The target is a DUF4325 domain-containing protein from Pseudomonadota, or possibly a single domain of it. The site spans its N-terminal strand, neighbouring helices and adjoining loops, and the binder is an antibody Fv.

Target sequence: MYQIKIAKDFSRTPGGRHKRLGPASGEEFRDVLVQTLKMHPNENIEIIFDGAEGYGSSFLEEAFGGLVRLNLFPDNIIRDRLILTANSPDFETYVSETKQYIRDAISRKSIRR

Starting Fv: VH: QVQLVQSGAEVKKPGSSVKVSCKASGGIVSNYIISWVRQAPGQGLEWMGWIFSKPDVENYAQKFQGRVIITADESSNTAYMELNSLKSEDTAVYYCAKLREDDDSSSSNLFSKALDIWGQGTMVTVSS VL: DIVLTQTPLSLPVSLGDQASISCRSSQSGLPENPAERIHWYLQKPGQSPKLLIYKASNRASGVPDRFSGSGSGTDFTLKISRVEAEDLGVYFCSQSLPLFRQTFGAGTKLELK

The predicted pose of the binder on its target:
Amino acid sequence: MYQIKIAKDFSRTPGGRHKRLGPASGEEFRDVLVQTLKMHPNENIEIIFDGAEGYGSSFLEEAFGGLVRLNLFPDNIIRDRLILTANSPDFETYVSETKQYIRDAISRKSIRR
Amino acid sequence: QVQLVQSGAEVKKPGSSVKVSCKASGGIVSNYIISWVRQAPGQGLEWMGWIFSKPDVENYAQKFQGRVIITADESSNTAYMELNSLKSEDTAVYYCAKLREDDDSSSSNLFSKALDIWGQGTMVTVSS
Amino acid sequence: DIVLTQTPLSLPVSLGDQASISCRSSQSGLPENPAERIHWYLQKPGQSPKLLIYKASNRASGVPDRFSGSGSGTDFTLKISRVEAEDLGVYFCSQSLPLFRQTFGAGTKLELK
């Protein structure tokens, strides 16, 4: 299993939704997710949320909901191979929120066809 | 010990393309992330992009997106960098280099790697 | 965009001198273990760059122990305890960024007085 710890490998202070709004954006982390999935096509990818100062909803939605919207990977790959982890209770709500953004983005694709 | 040997110097006209080769010996090119870095005369180092072949994946610096194509050919054990729509500002020495394999770090990741083996460089001159 | 500022840009020395070169990162919101992203290269006249120090303080293979690196946060230093003729050239610091991206300082030219 390949691991990414957001606070270690990306930023302790994730930014807003878009690259134009500042550094460490949701769009930038989405690019990291795309690249990681491409480089590890037969591996689960664990995303560890602990250690950051916090996450904005727009960051999480763009990084993970945006990943679904790009339509570069089958929905089951995104849903099943990204393992979202919170080791501290302080970060469990971010994981739950992110899973909901993934589910919502998948659901919207089915409706919009 | 792996070595990277690059193709020879080239003189090009503005608007043309150049394709620089980087042949690995003492190692297999598809086992490495091969990066390309250029250095304009009297200037510093500028990262351009990289390729990895297991699976076939590449990444480019924003400045070069749309003009650069980085590829690798496992059968010839060679990586390539092609730069299109050349301008005089593209006159530089172009280097290939491999990322260091990170086997004993506490870092788990794609982000903490130095360029440990460099090719000899390829001078590309763009002039009328 | 992350900028690495090296000082000095030119460092005249006599053989046997101690030399010290500084590299400062403009990165805000530092990740955990920021030193792991900092590397040093030496480019001797007419040669390609060669790795000297990786992850701030680790000497690459074949690098003499007169070279040492240190630093934390955004401030990093390369030291040469006794400069030899073979040490002359341009020293670059670099920072590894997400997606195996690299950025380089402008270089410090170590040259004879």
């Amino acid at each position: 299993m390949y691991q990414i710890k957001i606070a270690k490998d990306f930023s302790r202070t994730p930014g807003g939704r878009h690259k134009r709004l500042g550094p460490a954006s949701g769009e930038e982390f989405r690019d990291v997710l795309v690249q990681t999935l491409k480089m590890h096509p037969n591996e689960n990818i664990e995303i560890i949320f602990d250690g950051a100062e916090g996450y904005g909803s727009s960051f999480l939605e763009e990084a993970f909901g945006g990943l679904v919207r790009l339509n570069l990977f089958p929905d089951n790959i995104i849903r099943d191979r990204l393992i979202l982890t919170a080791n501290s209770p302080d970060f469990e709500t971010y994981v739950s929120e992110t899973k909901q953004y993934i589910r919502d983005a998948i659901s919207r694709k089915s409706i919009r066809r | 010990q792996v070595q990277l040997v690059q193709s020879g110097a080239e003189v090009k006209k503005p608007g043309s393309s150049v394709k620089v080769s980087c042949k690995a010996s003492g190692g297999i090119v598809s086992n490495y992330i091969i990066s390309w870095v250029r250095q304009a005369p009297g200037q510093g180092l500028e990262w351009m992009g990289w390729i990895f072949s297991k699976p076939d994946v590449e990444n480019y610096a924003q400045k070069f997106q749309g003009r650069v194509i980085i590829t690798a050919d496992e059968s010839s054990n060679t990586a390539y960098m092609e730069l299109n729509s050349l301008k005089s500002e593209d006159t530089a020495v172009y280097y290939c280099a491999k990322l260091r394999e990170d086997d004993d770090s506490s870092s788990s990741n794609l982000f903490s790697k130095a360029l440990d083996i460099w090719g000899q460089g390829t001078m590309v001159t763009v002039s009328s | 965009d992350i900028v690495l500022t090296q000082t000095p840009l030119s460092l005249p020395v006599s053989l046997g001198d101690q030399a010290s070169i500084s590299c400062r990162s403009s990165q805000s919101g530092l990740p955990e273990n920021p030193a792991e992203r900092i590397h040093w290269y030496l480019q001797k006249p007419g040669q390609s760059p060669k790795l000297l120090i990786y992850k701030a303080s680790n000497r690459a293979s074949g690098v003499p122990d007169r070279f040492s690196g240190s630093g934390s946060g955004t401030d990093f230093t390369l030291k040469i305890s006794r400069v030899e003729a073979e040490d002359l050239g341009v020293y670059f610091c670099s920072q590894s960024l997400p997606l195996f991206r690299q950025t380089f300082g402008a270089g410090t030219k170590l040259e004879l007085k």

Numbering runs sequentially along each chain and follows no antibody scheme. At the start, heavy CDR-H2 and light CDR-L3 cover the target helix that carries Val32, Gln35 and Met39. Heavy CDR-H3 reaches target Tyr2 and Asp9, while light CDR-L1 runs beside the target from Lys5 to Thr13.

All structures and effects on binding here are computed predictions, with nothing measured. Each round mutates the template, meaning the best design so far.

## Round 1: heavy Ser108 and light Arg37

Heavy serine 108 goes to leucine and light arginine 37 to histidine, and predicted binding is far weaker. Heavy Ser108 only grazes the target from CDR-H3, but light Arg37, in CDR-L1, hydrogen bonds to the backbone of target Lys8. The shorter histidine might not reach that far. However, the variant has no reliable placement, and the two mutations cannot be separated.

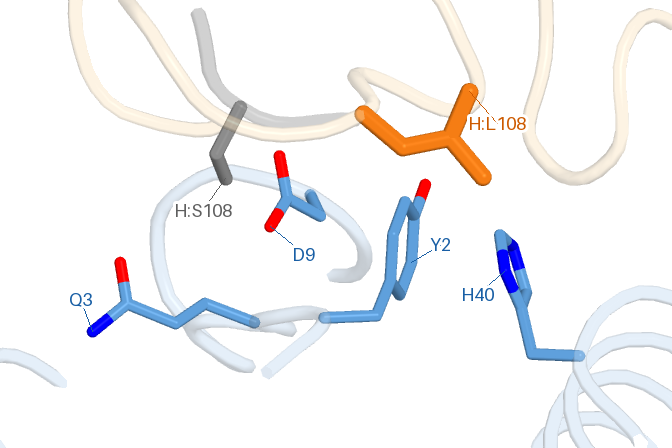
Heavy serine 108 (gray) to leucine (orange), overlaid on the template's pose, with target Tyr2, Gln3, Asp9 and His40 in blue. In every panel, a dashed line is a polar contact in that particular model; the discussion ignores those that don't recur across predictions.

## Round 2: light Leu99

Mutating light leucine 99 to glycine makes the design rank far lower. This CDR-L3 leucine lies against Asp31, Val32 and Gln35 on the target helix, and without it the docking becomes uncertain. Glycine removes the nonpolar side chain and frees the backbone, and either effect could unseat the loop.

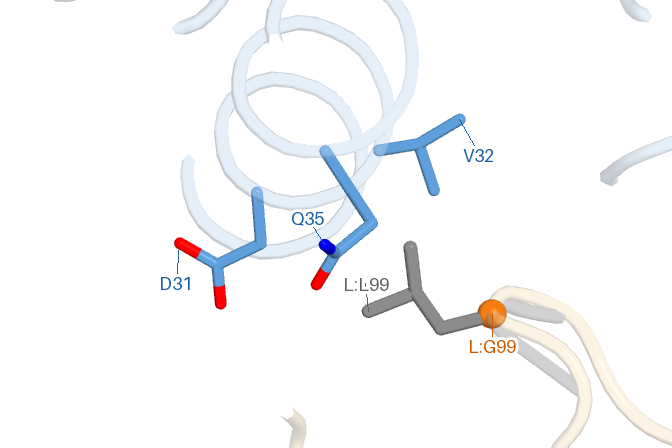
Light leucine 99 to glycine, overlaid on the template's pose beside target Asp31, Val32 and Gln35.

## Round 3: light Glu36 and Leu99

Light glutamate 36 to asparagine, paired with light leucine 99 to proline, is expected to reduce affinity sharply. The CDR-L1 glutamate only brushes target Lys8, so losing the leucine's contact with the helix looks like the larger cost, especially as proline also constrains the backbone. No clear binding mode emerges, though, and both mutations may contribute.

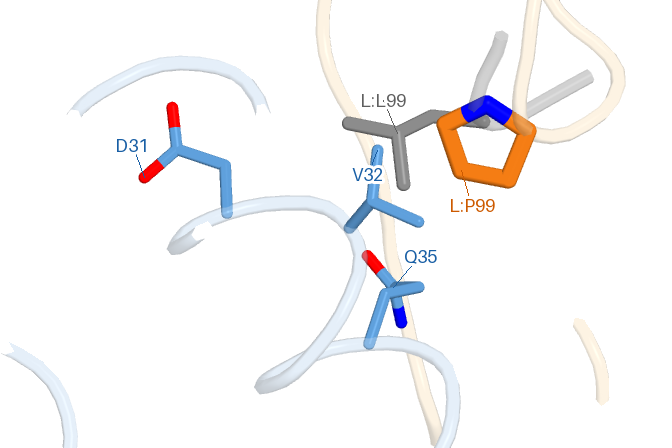
Light leucine 99 to proline, superposed on the template's pose with target Asp31, Val32 and Gln35.

## Round 4: light Pro31

With light proline 31 changed to glutamate, predicted binding is much weaker. The proline sits in CDR-L1, in marginal contact with target Ala7, Lys8 and Arg12. An acid might seem to suit those basic neighbours, yet the variant cannot be placed with any certainty. The proline's ring may matter mainly for the shape it gives the loop.

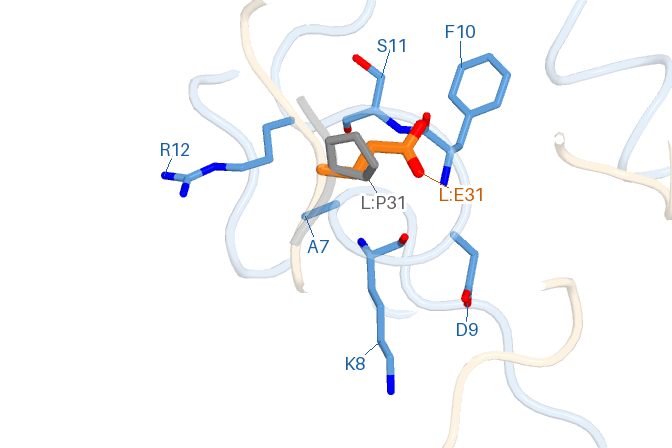
Light proline 31 to glutamate, overlaid on the template's pose along target Ala7 through Arg12.

## Round 5: heavy Phe52 and light Pro98

The variant combining heavy phenylalanine 52 to leucine with light proline 98 to glutamate ranks far lower. In the template, the CDR-H2 phenylalanine rests on target Met39, and the CDR-L3 proline skims target Asp9, Phe10 and Val32. Less cover for the methionine could hurt, as could a charge among acidic and nonpolar neighbours. The modelled complex is too uncertain to say which.

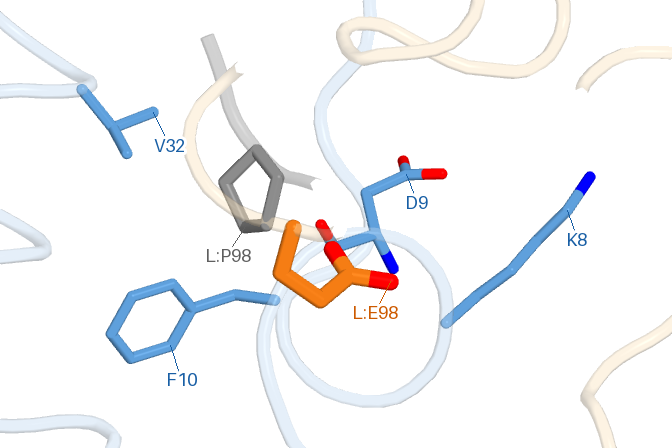
Light proline 98 to glutamate, with target Lys8, Asp9, Phe10 and Val32.

## Round 6: heavy Ile33 and Asn109

Heavy isoleucine 33 and heavy asparagine 109 both go to tyrosine, which is expected to reduce affinity greatly. The CDR-H1 isoleucine just reaches target Met39, and the CDR-H3 asparagine hydrogen bonds to target Asp9. The bulky rings may crowd the interface or cost that bond, but there is no dependable pose to check this against.

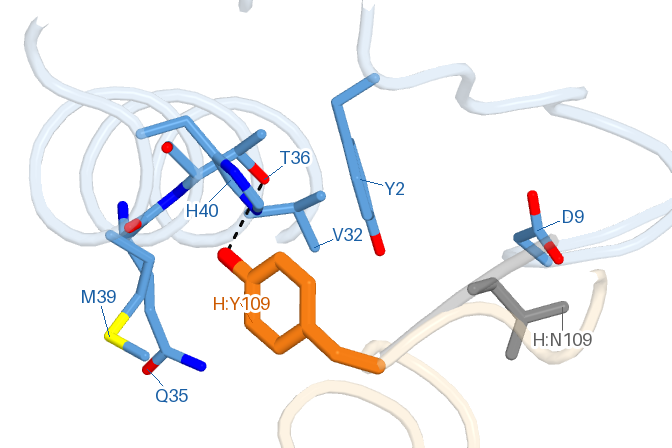
Heavy asparagine 109 to tyrosine, among target residues including Tyr2, Asp9, Val32 and Met39.

## Round 7: light Leu99

Changing light leucine 99 to phenylalanine gives far weaker predicted binding. The leucine's fit against target Asp31, Val32 and Gln35 gives way to an ill-defined complex. Since glycine also fares badly here, the likely requirement is a particular size and shape, which hydrophobicity alone does not supply.

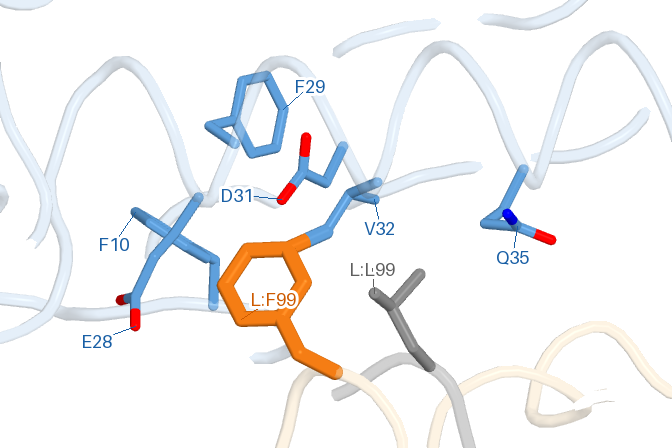
Light leucine 99 to phenylalanine, with target Phe10, Glu28, Phe29, Asp31, Val32 and Gln35.

## Round 8: heavy Pro55 and light Gly29

Heavy proline 55 goes to leucine and light glycine 29 to serine, and predicted binding is far stronger. In CDR-H2, the leucine meets target Met39 and Pro41, just as the proline does. In CDR-L1, where glycine hardly engages the target, the serine hydrogen bonds to target Ser11 and to both the side chain and backbone of Thr13, and it rests against Pro23. Elsewhere, light Phe100 loses contact with target Met39.

A small hydroxyl suits this polar target loop and plausibly explains the gain, although neither mutation is tested alone. Both are carried into the new template.

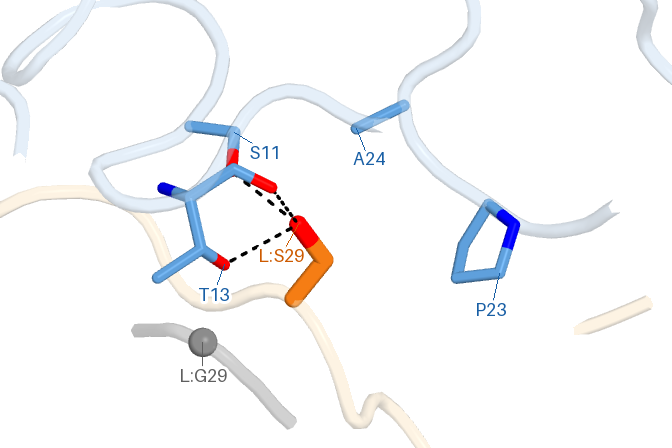
Light glycine 29 to serine, with target Ser11, Thr13, Pro23 and Ala24.

## Round 9: heavy Ser112

Heavy serine 112 to valine ranks far lower than the new template. This CDR-H3 serine has no consistent contact with the target, so contacts do not explain why the variant's placement becomes unreliable. A branched side chain might disturb the loop's own conformation.

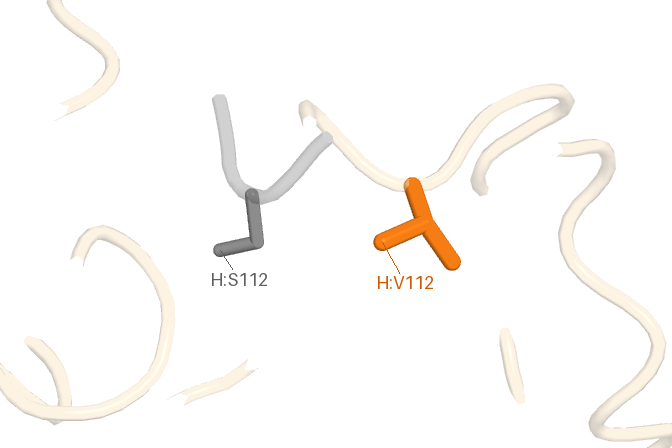
Heavy serine 112 to valine, overlaid on the template's pose, with no target residue near enough to draw.

## Round 10: heavy Leu55

Mutating heavy leucine 55 to isoleucine is expected to reduce affinity. The isoleucine still touches target Met39 but loses Pro41. Moving the branch nearer the backbone apparently leaves less bulk where it is needed, just past the end of the target helix. The template keeps leucine.

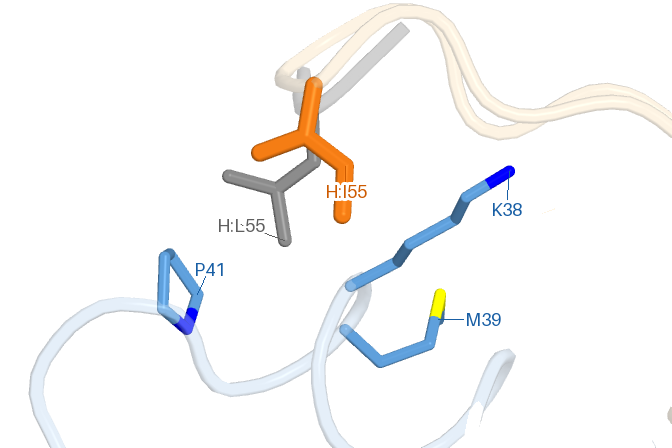
Heavy leucine 55 to isoleucine, with target Lys38, Met39 and Pro41.

## Round 11: light Glu36

When light glutamate 36 changes to proline, predicted binding is much weaker. The glutamate's glancing contact with target Lys8 seems too slight to explain why the variant finds no settled position. Proline lacks a backbone NH and may distort CDR-L1 right beside light Arg37, which bonds to the target backbone.

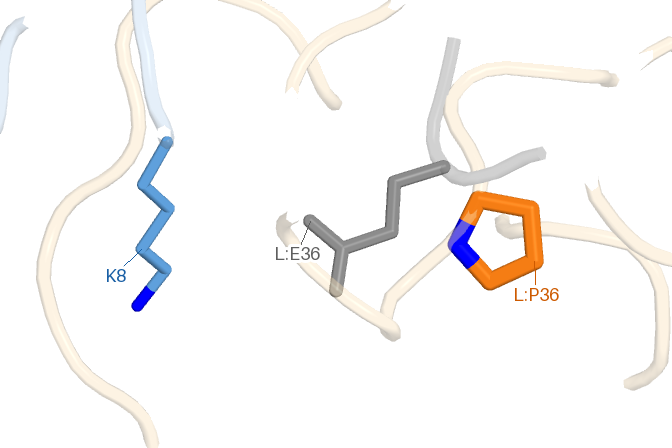
Light glutamate 36 to proline, beside target Lys8.

## Round 12: light Pro98

Light proline 98 to valine is expected to enhance affinity. Where the proline only skims target Glu28 and Val32, the valine sits firmly against both and also meets Phe10. A compact hydrophobic side chain seems to fill this largely nonpolar spot well enough to outweigh a lost contact between heavy Ser107 and target Gln3. The valine joins the template.

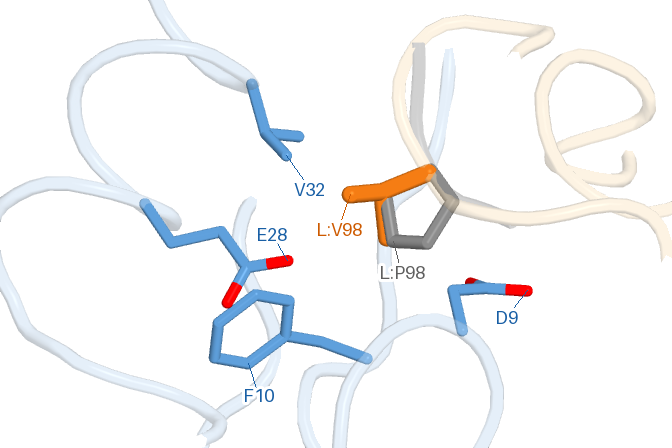
Light proline 98 to valine, with target Asp9, Phe10, Glu28 and Val32.

## Round 13: light Glu32

The design ranks far lower with light glutamate 32 mutated to histidine. This CDR-L1 position keeps its main-chain hydrogen bond with target Ala7 and still lies against Ala7, Lys8 and Arg12. What disappears is the salt bridge to target Lys5, which suggests that the negative charge contributes a good deal.

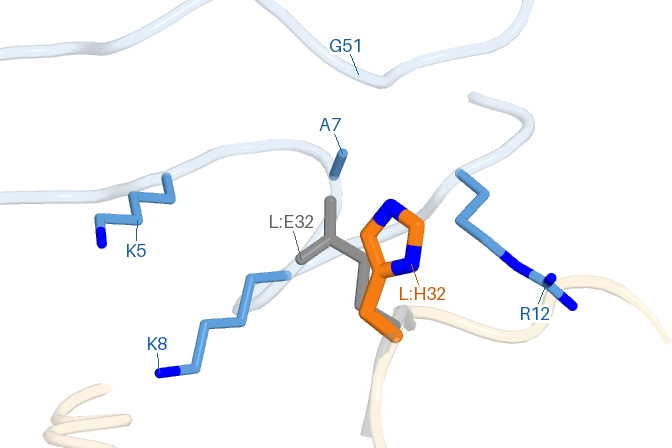
Light glutamate 32 to histidine, with target Lys5, Ala7, Lys8, Arg12 and Gly51.

## Round 14: light Val98

Taking light valine 98 to methionine weakens predicted binding. Methionine retains target Phe10 but gives up Glu28 and Val32, although heavy Leu110 picks up the latter. CDR-L1 loosens too: light Ser29 loses target Pro23 and its bond to the Thr13 backbone, and light Leu30 loses a main-chain bond with target Arg12. The longer side chain may shift how the light chain sits, and valine stays.

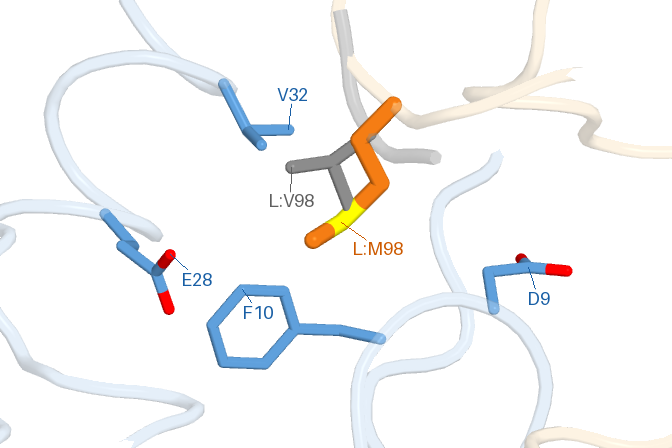
Light valine 98 to methionine, with target Asp9, Phe10, Glu28 and Val32.

## Round 15: heavy Ser106

Heavy serine 106 to asparagine leaves predicted binding essentially unchanged. The CDR-H3 serine brushes target Gln3, and asparagine adds only a faint touch on Met1, while heavy Leu110 gains contact with target Val32. This peripheral position appears to tolerate either polar residue. The mutation is not carried forward.

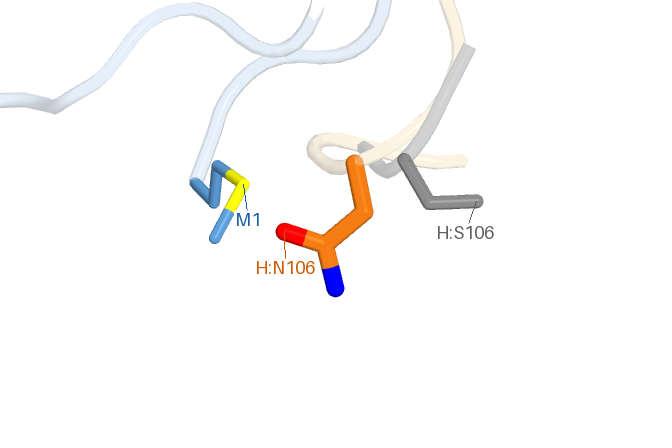
Heavy serine 106 to asparagine, beside target Met1.

## Round 16: light Pro31

Light proline 31 to tyrosine ranks lower than the template. Tyrosine, like proline, makes only passing contact around target Ala7, Phe10 and Arg12, but nearby light Ser29 loses its hydrogen bonds to target Ser11 and Thr13. Together with the glutamate result, this suggests that the proline holds CDR-L1 in position for its neighbours.

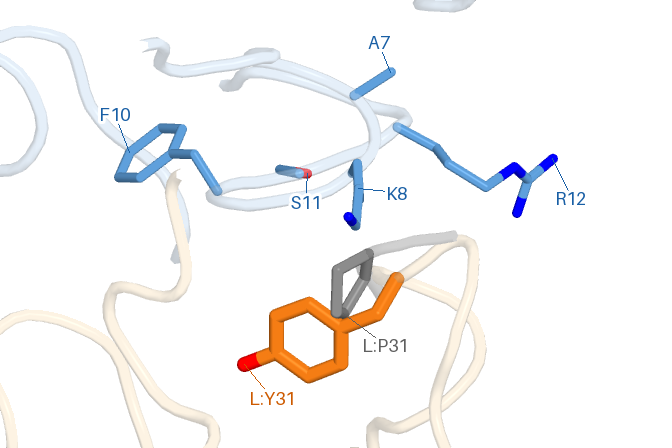
Light proline 31 to tyrosine, with target Ala7, Lys8, Phe10, Ser11 and Arg12.

## The final design and what the target wants

The best design is the template from round 12, which carries heavy Leu55, light Ser29 and light Val98. It ranks far higher than the start, and its interface is predicted with confidence.

Final Fv: VH: QVQLVQSGAEVKKPGSSVKVSCKASGGIVSNYIISWVRQAPGQGLEWMGWIFSKLDVENYAQKFQGRVIITADESSNTAYMELNSLKSEDTAVYYCAKLREDDDSSSSNLFSKALDIWGQGTMVTVSS VL: DIVLTQTPLSLPVSLGDQASISCRSSQSSLPENPAERIHWYLQKPGQSPKLLIYKASNRASGVPDRFSGSGSGTDFTLKISRVEAEDLGVYFCSQSLVLFRQTFGAGTKLELK

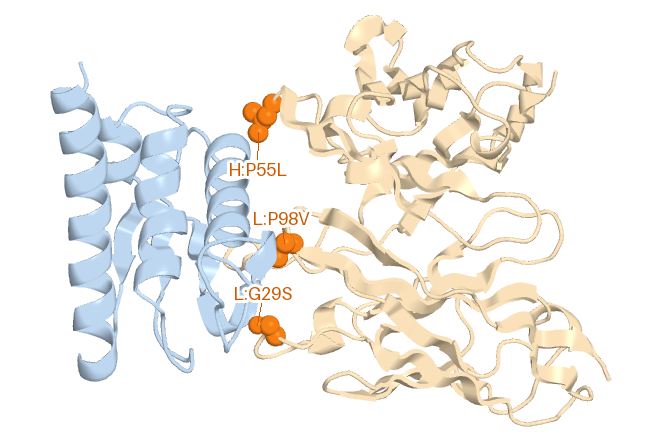
The whole final complex, with the target in pale blue, the binder in pale orange and the side chains that differ from the start as orange spheres.

Along the target helix, the predictions favor closely fitted hydrophobic side chains. Light Val98 sits against target Phe10, Glu28 and Val32, light Leu99 against Asp31, Val32 and Gln35, and heavy Leu55 against Met39 and Pro41. Heavy Ile33, Trp50, Phe52 and Val57 complete this patch, and CDR-H3 covers target Tyr2 and Asp9, though none of these supporting contacts is tested alone.

Along CDR-L1 they favor polar complementarity: an acid at light 32 for target Lys5, and a small hydrogen-bonding side chain at light 29 for target Ser11 and Thr13. Light Leu30 and Arg37 add bonds to the target backbone.

The predictions argue against removing that acid or reshaping the fitted hydrophobic residues, even from leucine to isoleucine at heavy 55. They also disfavor replacing light Pro31, or putting proline at light 36 or valine at heavy 112. These positions make little or no contact with the target, but probably shape the loops that do.